# Shaping a minibinder against a putative pre-16S rRNA nuclease

Our target is a bacterial putative pre-16S rRNA nuclease: MEVWKSRNFKMNVLGIDYGLKNVGFAIGEEITNNCSTYFSKRFKNKKELIKEIKNLIAEWDINTVVMGLPLNIDNSESEMSLEIRNFSIKLEKDINIKINFVDEKLTTYEAKQIMKDLNKNEKEIKKNNHGLAAKLIVDSFLREKR

We start from this minibinder: SDEELEDELLVDAARLILRMFRLEDSEGDDEEARELVETIEELIEKLEKLIKKLEEEGESEEEIELVKKIAEIAREVVREAEERLEENQ

This is the structural model for those sequences.
């Protein structure tokens, strides 16, 4: 039996940009309001996705999970936002962590920064679009929590 | 209030362009893509009106150029999505 040593605890947030095939992930730190780790992965099915979420939760000591809701511009539910809510019910049962939601609304500052990045390197933004979305989800959650 | 409407338009542009990137990357539903194309086409019309207004009011060249680039990207995204949608018909 391995004996645990005492460690400083971090309050980490896992952000998820849910998609049918490609899913974005981001890890934020609640104390620092920093989110510099983000990436995307492709999954064959929801079982593999949930397994990866569990692995991330364990690896990063995740306390809070947040998913984005891609609402329509008029703030009504889209087909994808409803799918995300349905998936979250299954996910909550498997991980025993309540899922928080944020709409994917951007601040003016974020929007202007994204447009400058698109102007500078559209191809890179396209390539990592799911990871970027997950980062924005975490940023939005940390901003609202303050 | 005109400043708030301009900011909302830029926010919508960023959201819609990023959403289309994700939709095309995941080979999303064609009906969703058609709806998004229509929404982005409406956005482009508003962006073009905004550009004209900013030029007439003598706003900074930097802001005008950014909005022009946003409209250019939105037009490219629409063109690519429409080409794919027509190939699938």
């Amino acid at each position: 039996m391995e004996v645990w040593k005492s460690r400083n605890f971090k309050m980490n947030v896992l952000g998820i940009d849910y998609g049918l095939k490609n899913v974005g992930f981001a890890i934020g730190e609640e104390i620092t309001n920093n989110c510099s780790t983000y990436f995307s992965k492709r999954f064959k099915n929801k079982k593999e996705l949930i397994k990866e979420i569990k692995n991330l939760i364990a690896e990063w000591d995740i306390n809070t999970v947040v998913m984005g809701l891609p609402l329509n511009i008029d703030n009504s539910e889209s087909e994808m936002s409803l799918e995300i809510r349905n998936f979250s019910i299954k996910l909550e049962k498997d991980i025993n962590i309540k899922i928080n939601f944020v709409d994917e609304k951007l601040t003016t500052y974020e929007a202007k920064q994204i447009m400058k990045d698109l102007n500078k390197n559209e191809k890179e933004i396209k390539k990592n679009n799911h990871g970027l979305a997950a980062k924005l989800i975490v940023d939005s959650f940390l901003r609202e929590k303050r | 209030s005109d400043e708030e409407l301009e900011d909302e338009l830029l926010v919508d542009a960023a959201r819609l362009i990023l959403r289309m990137f994700r939709l095309e990357d995941s080979e999303g539903d064609d009906e969703e893509a058609r709806e998004l194309v229509e929404t982005i086409e409406e956005l482009i019309e508003k962006l073009e009106k905004l550009i004209k207004k900013l030029e007439e009011e003598g706003e900074s060249e930097e802001e005008i150029e950014l909005v022009k680039k946003i409209a250019e990207i939105a037009r490219e995204v629409v063109r690519e999505a429409e080409e794919r949608l027509e190939e699938n018909q």

Every structure and outcome you will meet here is a computational prediction, judged at the binding interface, and none is a measurement.

## Helix 1 and its flanking helices

Round 1 brings L18V and D25P to the binder's first helix. L18 rests against target I114, and D25 hydrogen-bonds to target N22 and H130. The pair is predicted to weaken binding sharply, so the starting design remains our incumbent. No reliable bound structure emerges. Proline may disturb the helix as well as remove hydrogen bonds, but we cannot separate its effect from valine's.

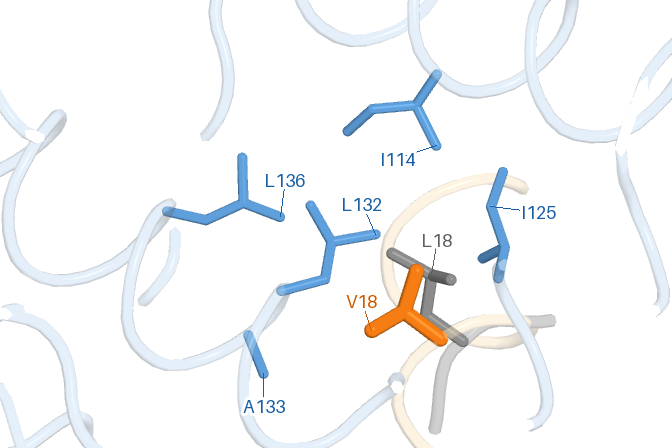
L18V, with the old side chain gray, the new one orange, and target residues including I114 and L136 blue. These views use one predicted model apiece and draw its polar contacts as dashes; the text follows the consensus of the predictions, so the two can differ.

Round 2 combines V11N, L18Y and E80K. On the target, V11 touches L106 and A111, L18 touches I114, and E80 forms a salt bridge with K126. Predicted binding weakens greatly, and the binder cannot be placed with confidence. Disturbed hydrophobic packing and a reversed charge are both plausible causes.

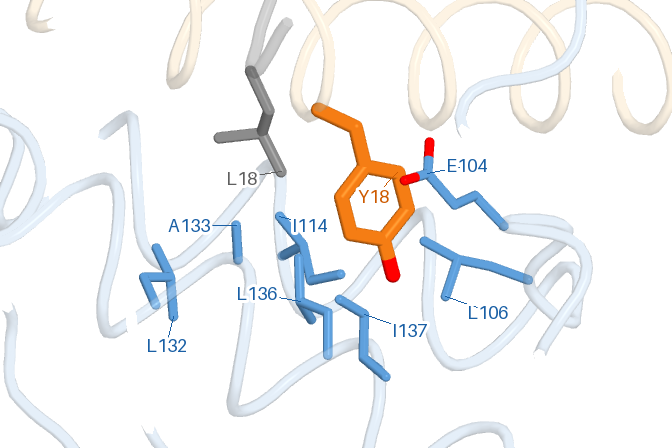
L18Y among target residues including L106, I114 and L136.

In round 3 we have R15T and, on helix 2, E35R. R15 only grazes the target around I73 and L106, and E35 has no lasting partner. Together they are predicted to strengthen binding, and both enter the incumbent. T15 settles against target L106, while R35 forms a salt bridge with target E79. A snugger fit and a complementary charge could each contribute.

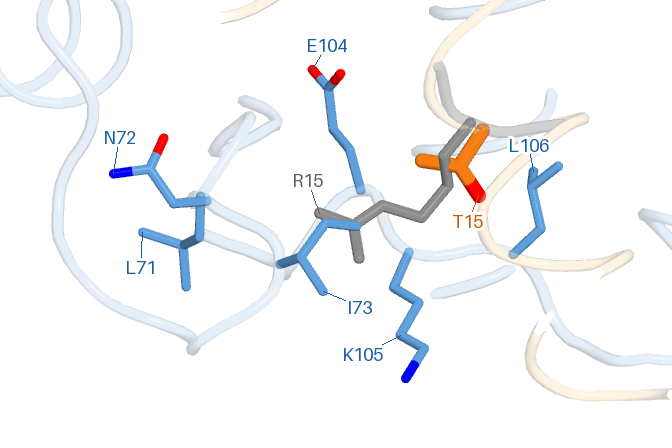
R15T beside target N72, I73, E104, K105 and L106.

Round 4 tries V11I, F21Y and L66E. V11 lies against target K105, L106, T108 and A111; F21 against target L118, I125, K126 and N129; and L66, on helix 3, against target M115, K116 and N119. Binding is predicted to stay about level, so we keep the incumbent. I11 fits much as valine does, Y21 adds a hydrogen bond to target E122, and E66 disengages. Gains and losses may cancel.

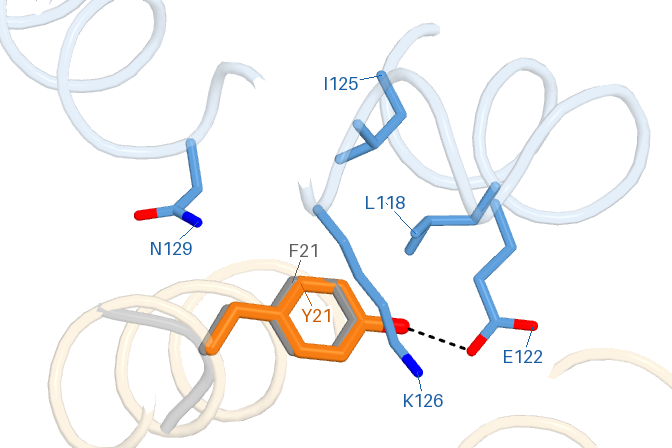
F21Y with target L118, E122, I125, K126 and N129.

For round 5, consider A14E, D25N and E32R. A14 sits against target A111, D25 hydrogen-bonds to target N22 and H130, and E32 bonds to the backbone of target M80, near E79. The prediction is much weaker binding, with no dependable pose. One suspect is the large, charged glutamate in a spot that holds only a methyl group.

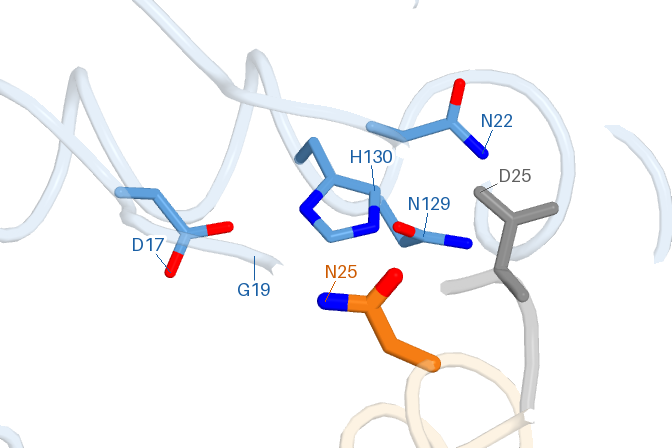
D25N, laid onto the incumbent's pose, near target N22, N129 and H130.

## The target's 70–80 stretch and the binder's amino-terminal end

Round 6 pairs L16R with E31Q. L16 leans on target I73, and E31 sits near the like charge of target E79. This is predicted to weaken binding. R16 hardly reaches target I73, and Q31 finds no stable partner. Losing hydrophobic contact probably outweighs any relief from repulsion.

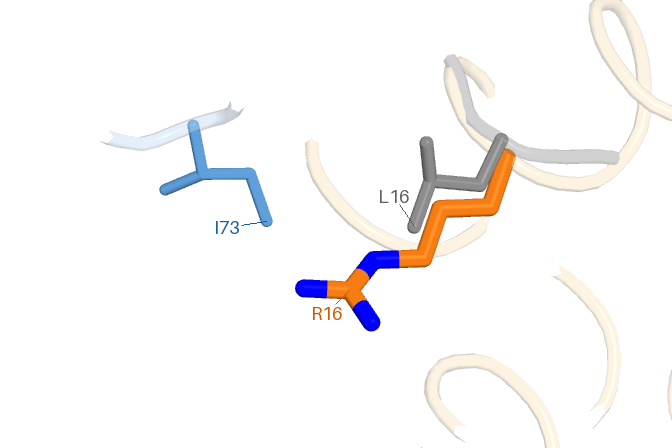
L16R next to target I73.

Round 7 makes V11T and D29Y. V11 occupies the patch around target L106 and A111, while D29, in the loop after helix 1, is another acid near target E79. Predicted binding hardly moves, and neither mutation is kept. Y29 gains contact with target L20, E79 and M80, but T11 lets go of target K105 and T108, perhaps an even trade.

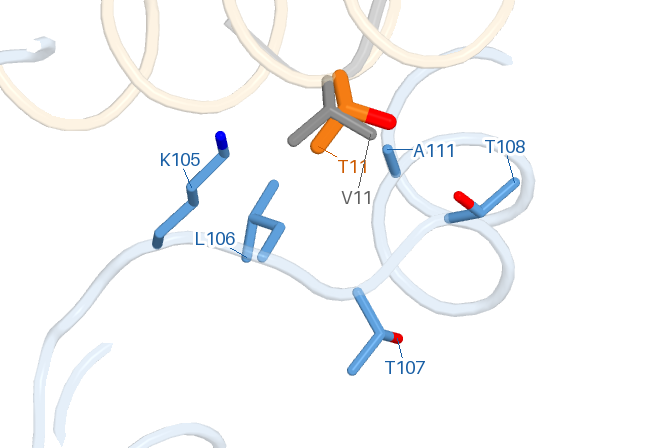
V11T facing target K105, L106, T107, T108 and A111.

Round 8 takes us to D7T and L10Q. D7 touches target T108 and pairs with target K112, and L10 meets target M115. Here binding is predicted to weaken severely, leaving no trustworthy pose. Giving up both a salt bridge and a nonpolar contact may loosen this end of the helix.

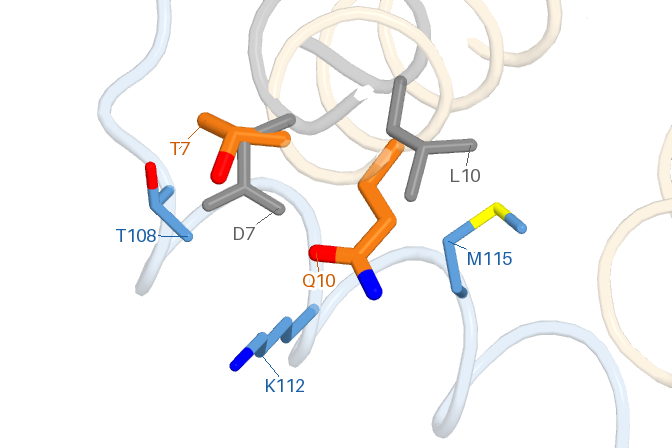
D7T and L10Q with target T108, K112 and M115.

What about E31W and E32V, in round 9? Both glutamates lie near target E79, and E32 hydrogen-bonds to the target's M80 backbone. The swap is predicted to weaken binding. W31 rests on target E79, but V32 merely brushes it and makes no hydrogen bond. That bond may be worth more than the repulsion costs.

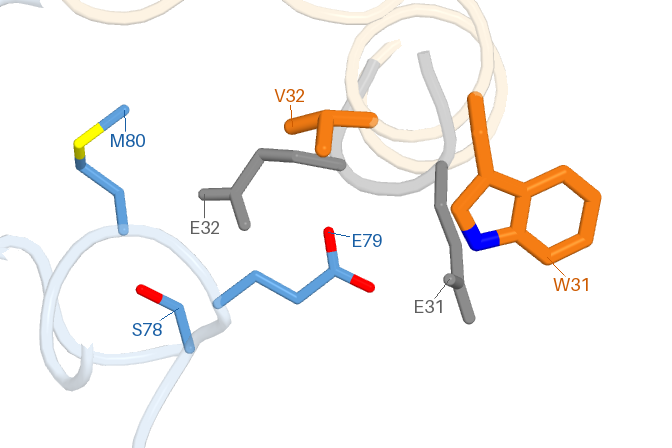
E31W and E32V beside target S78, E79 and M80.

Round 10 introduces R19I and K69T. R19 lies on target P70 and hydrogen-bonds to the target's L71 backbone, while K69 touches target N119. Predicted binding is far weaker, and the binder's placement becomes uncertain. Isoleucine's side chain cannot donate a hydrogen bond, which may be part of the explanation.

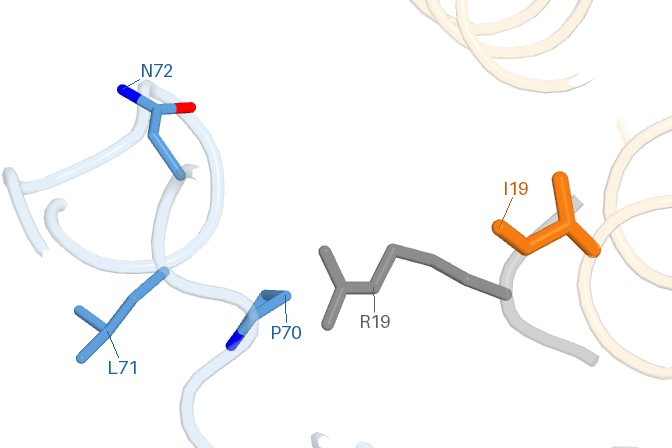
R19I near target P70, L71 and N72.

## The nonpolar face from target L106 to I125

Round 11 trims two side chains with T15S and I70T. T15 contacts target L106, and I70 contacts target M115 and L118. We see essentially no change in predicted binding, and the incumbent stays. S15 scarcely reaches target L106, and T70 keeps only target M115. Binder A14 and I17 now meet that methionine too, possibly compensating.

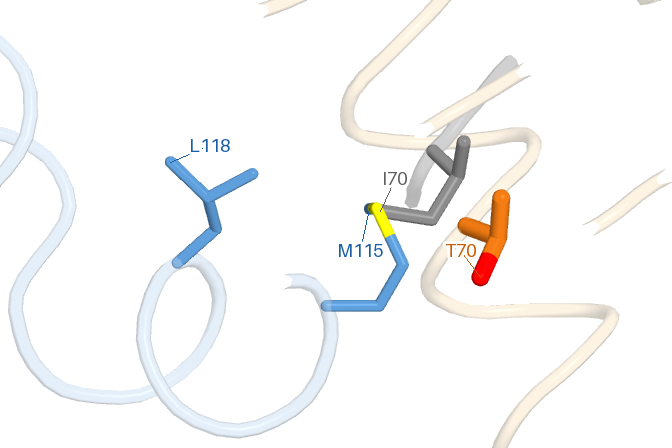
I70T with target M115 and L118.

Round 12 gives us F21V and E27L. F21 spreads across target L118, I125, K126 and N129, and E27 forms a salt bridge with target R42. These mutations are predicted to weaken binding substantially. V21 retains only target N129, and L27 has no regular partner. Valine seems too small to replace the ring, though the lost charge may matter too.

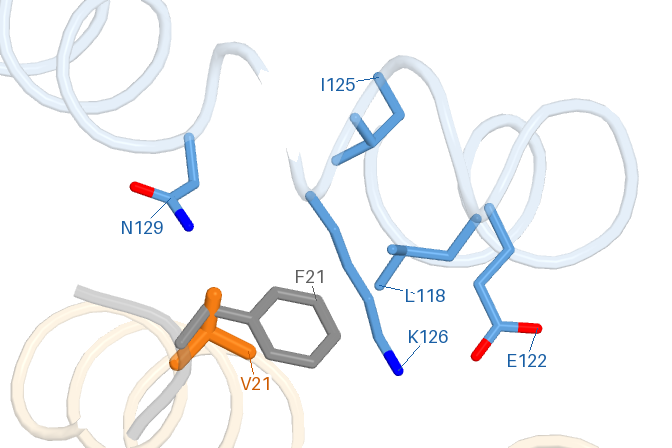
F21V among target L118, I125, K126 and N129.

In round 13, T15D accompanies L18V. T15 rests on target L106, and L18 on target I114. A large weakening of binding is predicted. Both replacements only skim their partners, and D15 brings an acid toward target E104. Poorer packing is a likely cause, perhaps compounded by repulsion.

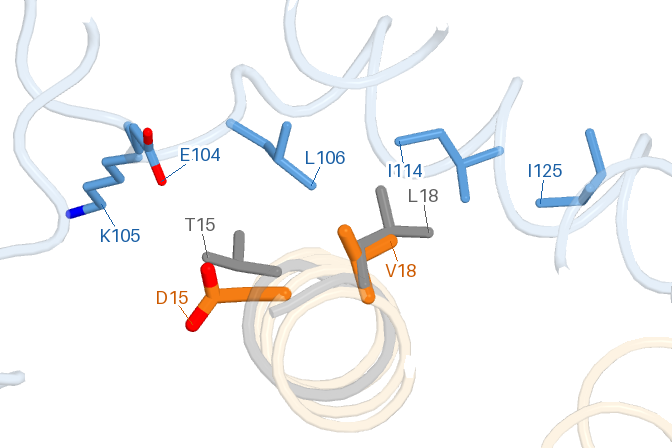
T15D and L18V with target residues including E104, L106 and I114.

## Around target D17, K21 and H130

Round 14 tests R19Y and D29E. R19 holds target P70 and L71, while D29 sits near target E79. Binding is predicted to weaken a great deal. The binder shifts, with Y19 losing steady contact and E29 meeting target K21. Both replacements of R19 have now fared badly, suggesting an anchoring role, although neither comes alone.

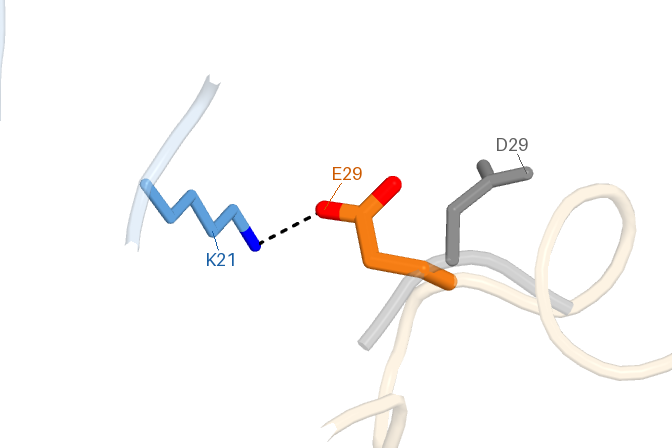
D29E near target K21, with the old binder laid onto the new pose.

Round 15 makes R22H and S26K. R22 forms salt bridges with target D17 and E104 and touches target N129, H130 and A133. S26 touches target G19 and hydrogen-bonds to the target's H130 and N22 backbone. The result is much weaker predicted binding. H22 still reaches target D17 and H130, but both salt bridges vanish, and K26 only grazes target L20 and M80. Histidine probably lacks the reach and charge this acidic site favors.

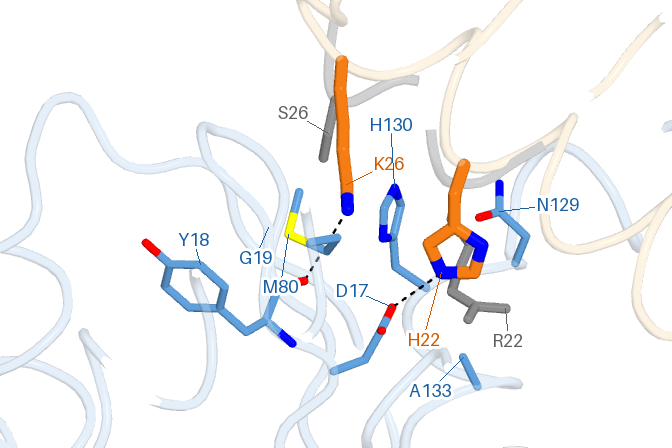
R22H and S26K with target residues including D17, G19 and H130.

Round 16 offers R22N, S26L and E32N. Recall that R22 bridges target D17 and E104, S26 bonds to target N22 and H130, and E32 bonds to target M80. Again, binding is predicted to weaken sharply. The binder's new N22 hydrogen-bonds to target N129 and H130, while L26 and N32 make little contact. Neutral hydrogen bonds apparently cannot cover the combined losses.

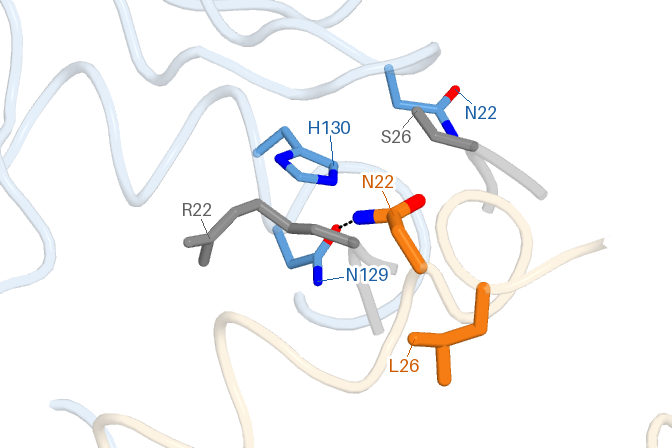
R22N and S26L near target N22, N129 and H130, with the old binder laid onto the new pose.

Round 17 combines S26E, D29P and I51V. S26 contacts target G19, N22 and H130, D29 lies near target E79, and I51 has no consistent target contact. This set is predicted to strengthen binding, and all three mutations join the incumbent. E26 hydrogen-bonds to the backbone of target L20, K21 and N22, and also to target H130. P29 nestles against target E79 and M80, while V51 stays uninvolved. Backbone NH groups in a loop can cradle a carboxylate, which would explain why glutamate engages where lysine and leucine do not. But proline also removes a like charge, so the credit may be shared.

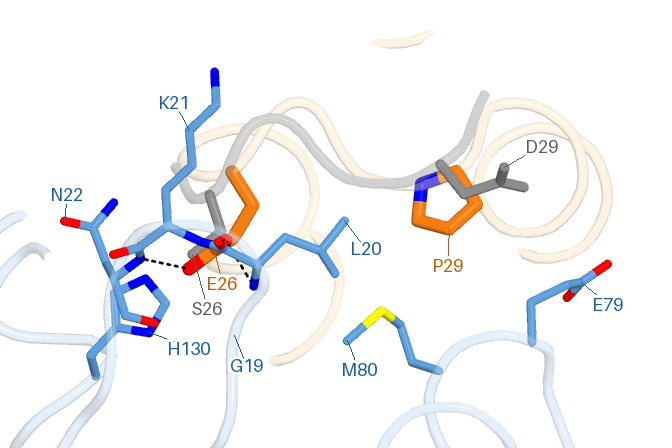
S26E and D29P with target L20, K21, N22, E79, M80 and H130.

## The target helix bearing A111 and M115

Round 18 pairs A14V with L66E. A14 touches target A111, and L66 touches target M115, K116 and N119. Binding is predicted to be about unchanged, so the incumbent stands. V14 extends its contacts to target L106 and I114, while E66 keeps only target M115. Added packing in one place may offset a loss in the other.

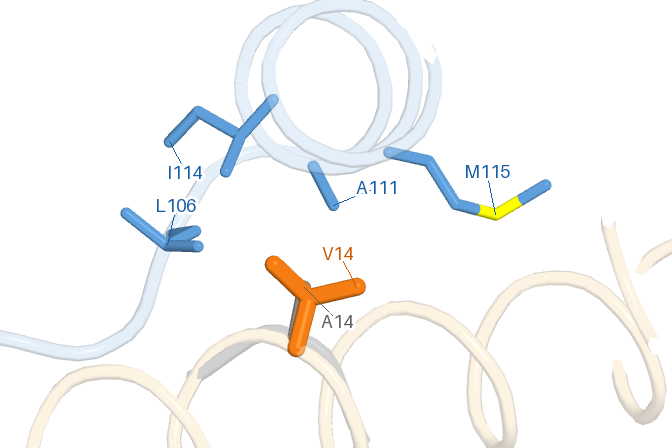
A14V beside target L106, A111, I114 and M115.

## The interface as a whole

Our best design is the one from round 17. It carries R15T, S26E, D29P, E35R and I51V, and is predicted to bind far more strongly than the start, with a confidently modelled interface.

Here is its sequence: SDEELEDELLVDAATLILRMFRLEDEEGPDEEARRLVETIEELIEKLEKLVKKLEEEGESEEEIELVKKIAEIAREVVREAEERLEENQ

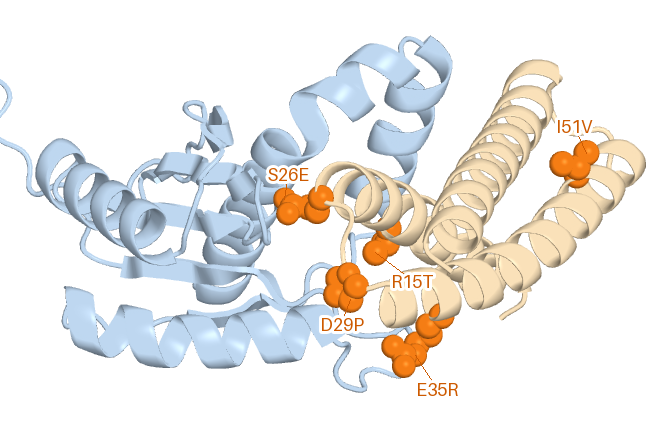
The whole final complex, with the target pale blue, the binder pale orange, and side chains that differ from the start as orange spheres.

So what does this target want? Mutations always come in groups here, so each preference is an inference. The predictions favor a first helix with compact, uncharged side chains at 11, 14 and 15 against target L106 and A111, leucines at 16 and 18, and an aromatic ring at 21. They favor arginine at 19 for the target's P70 and L71 backbone, and at 22 for target D17 and E104. Acids suit binder positions 25 and 26, beside target N22 and H130. Around target E79 and M80, the favored binder combination is P29, E32 and R35.

Helix 3 appears more forgiving at 66 and 70. The predictions discourage shrinking binder L18 or F21, replacing R19 or R22, putting charge at 14 through 16, and giving up D7 and L10 together. They also caution against removing an acid merely because it sits near another, since it may be holding a backbone hydrogen bond.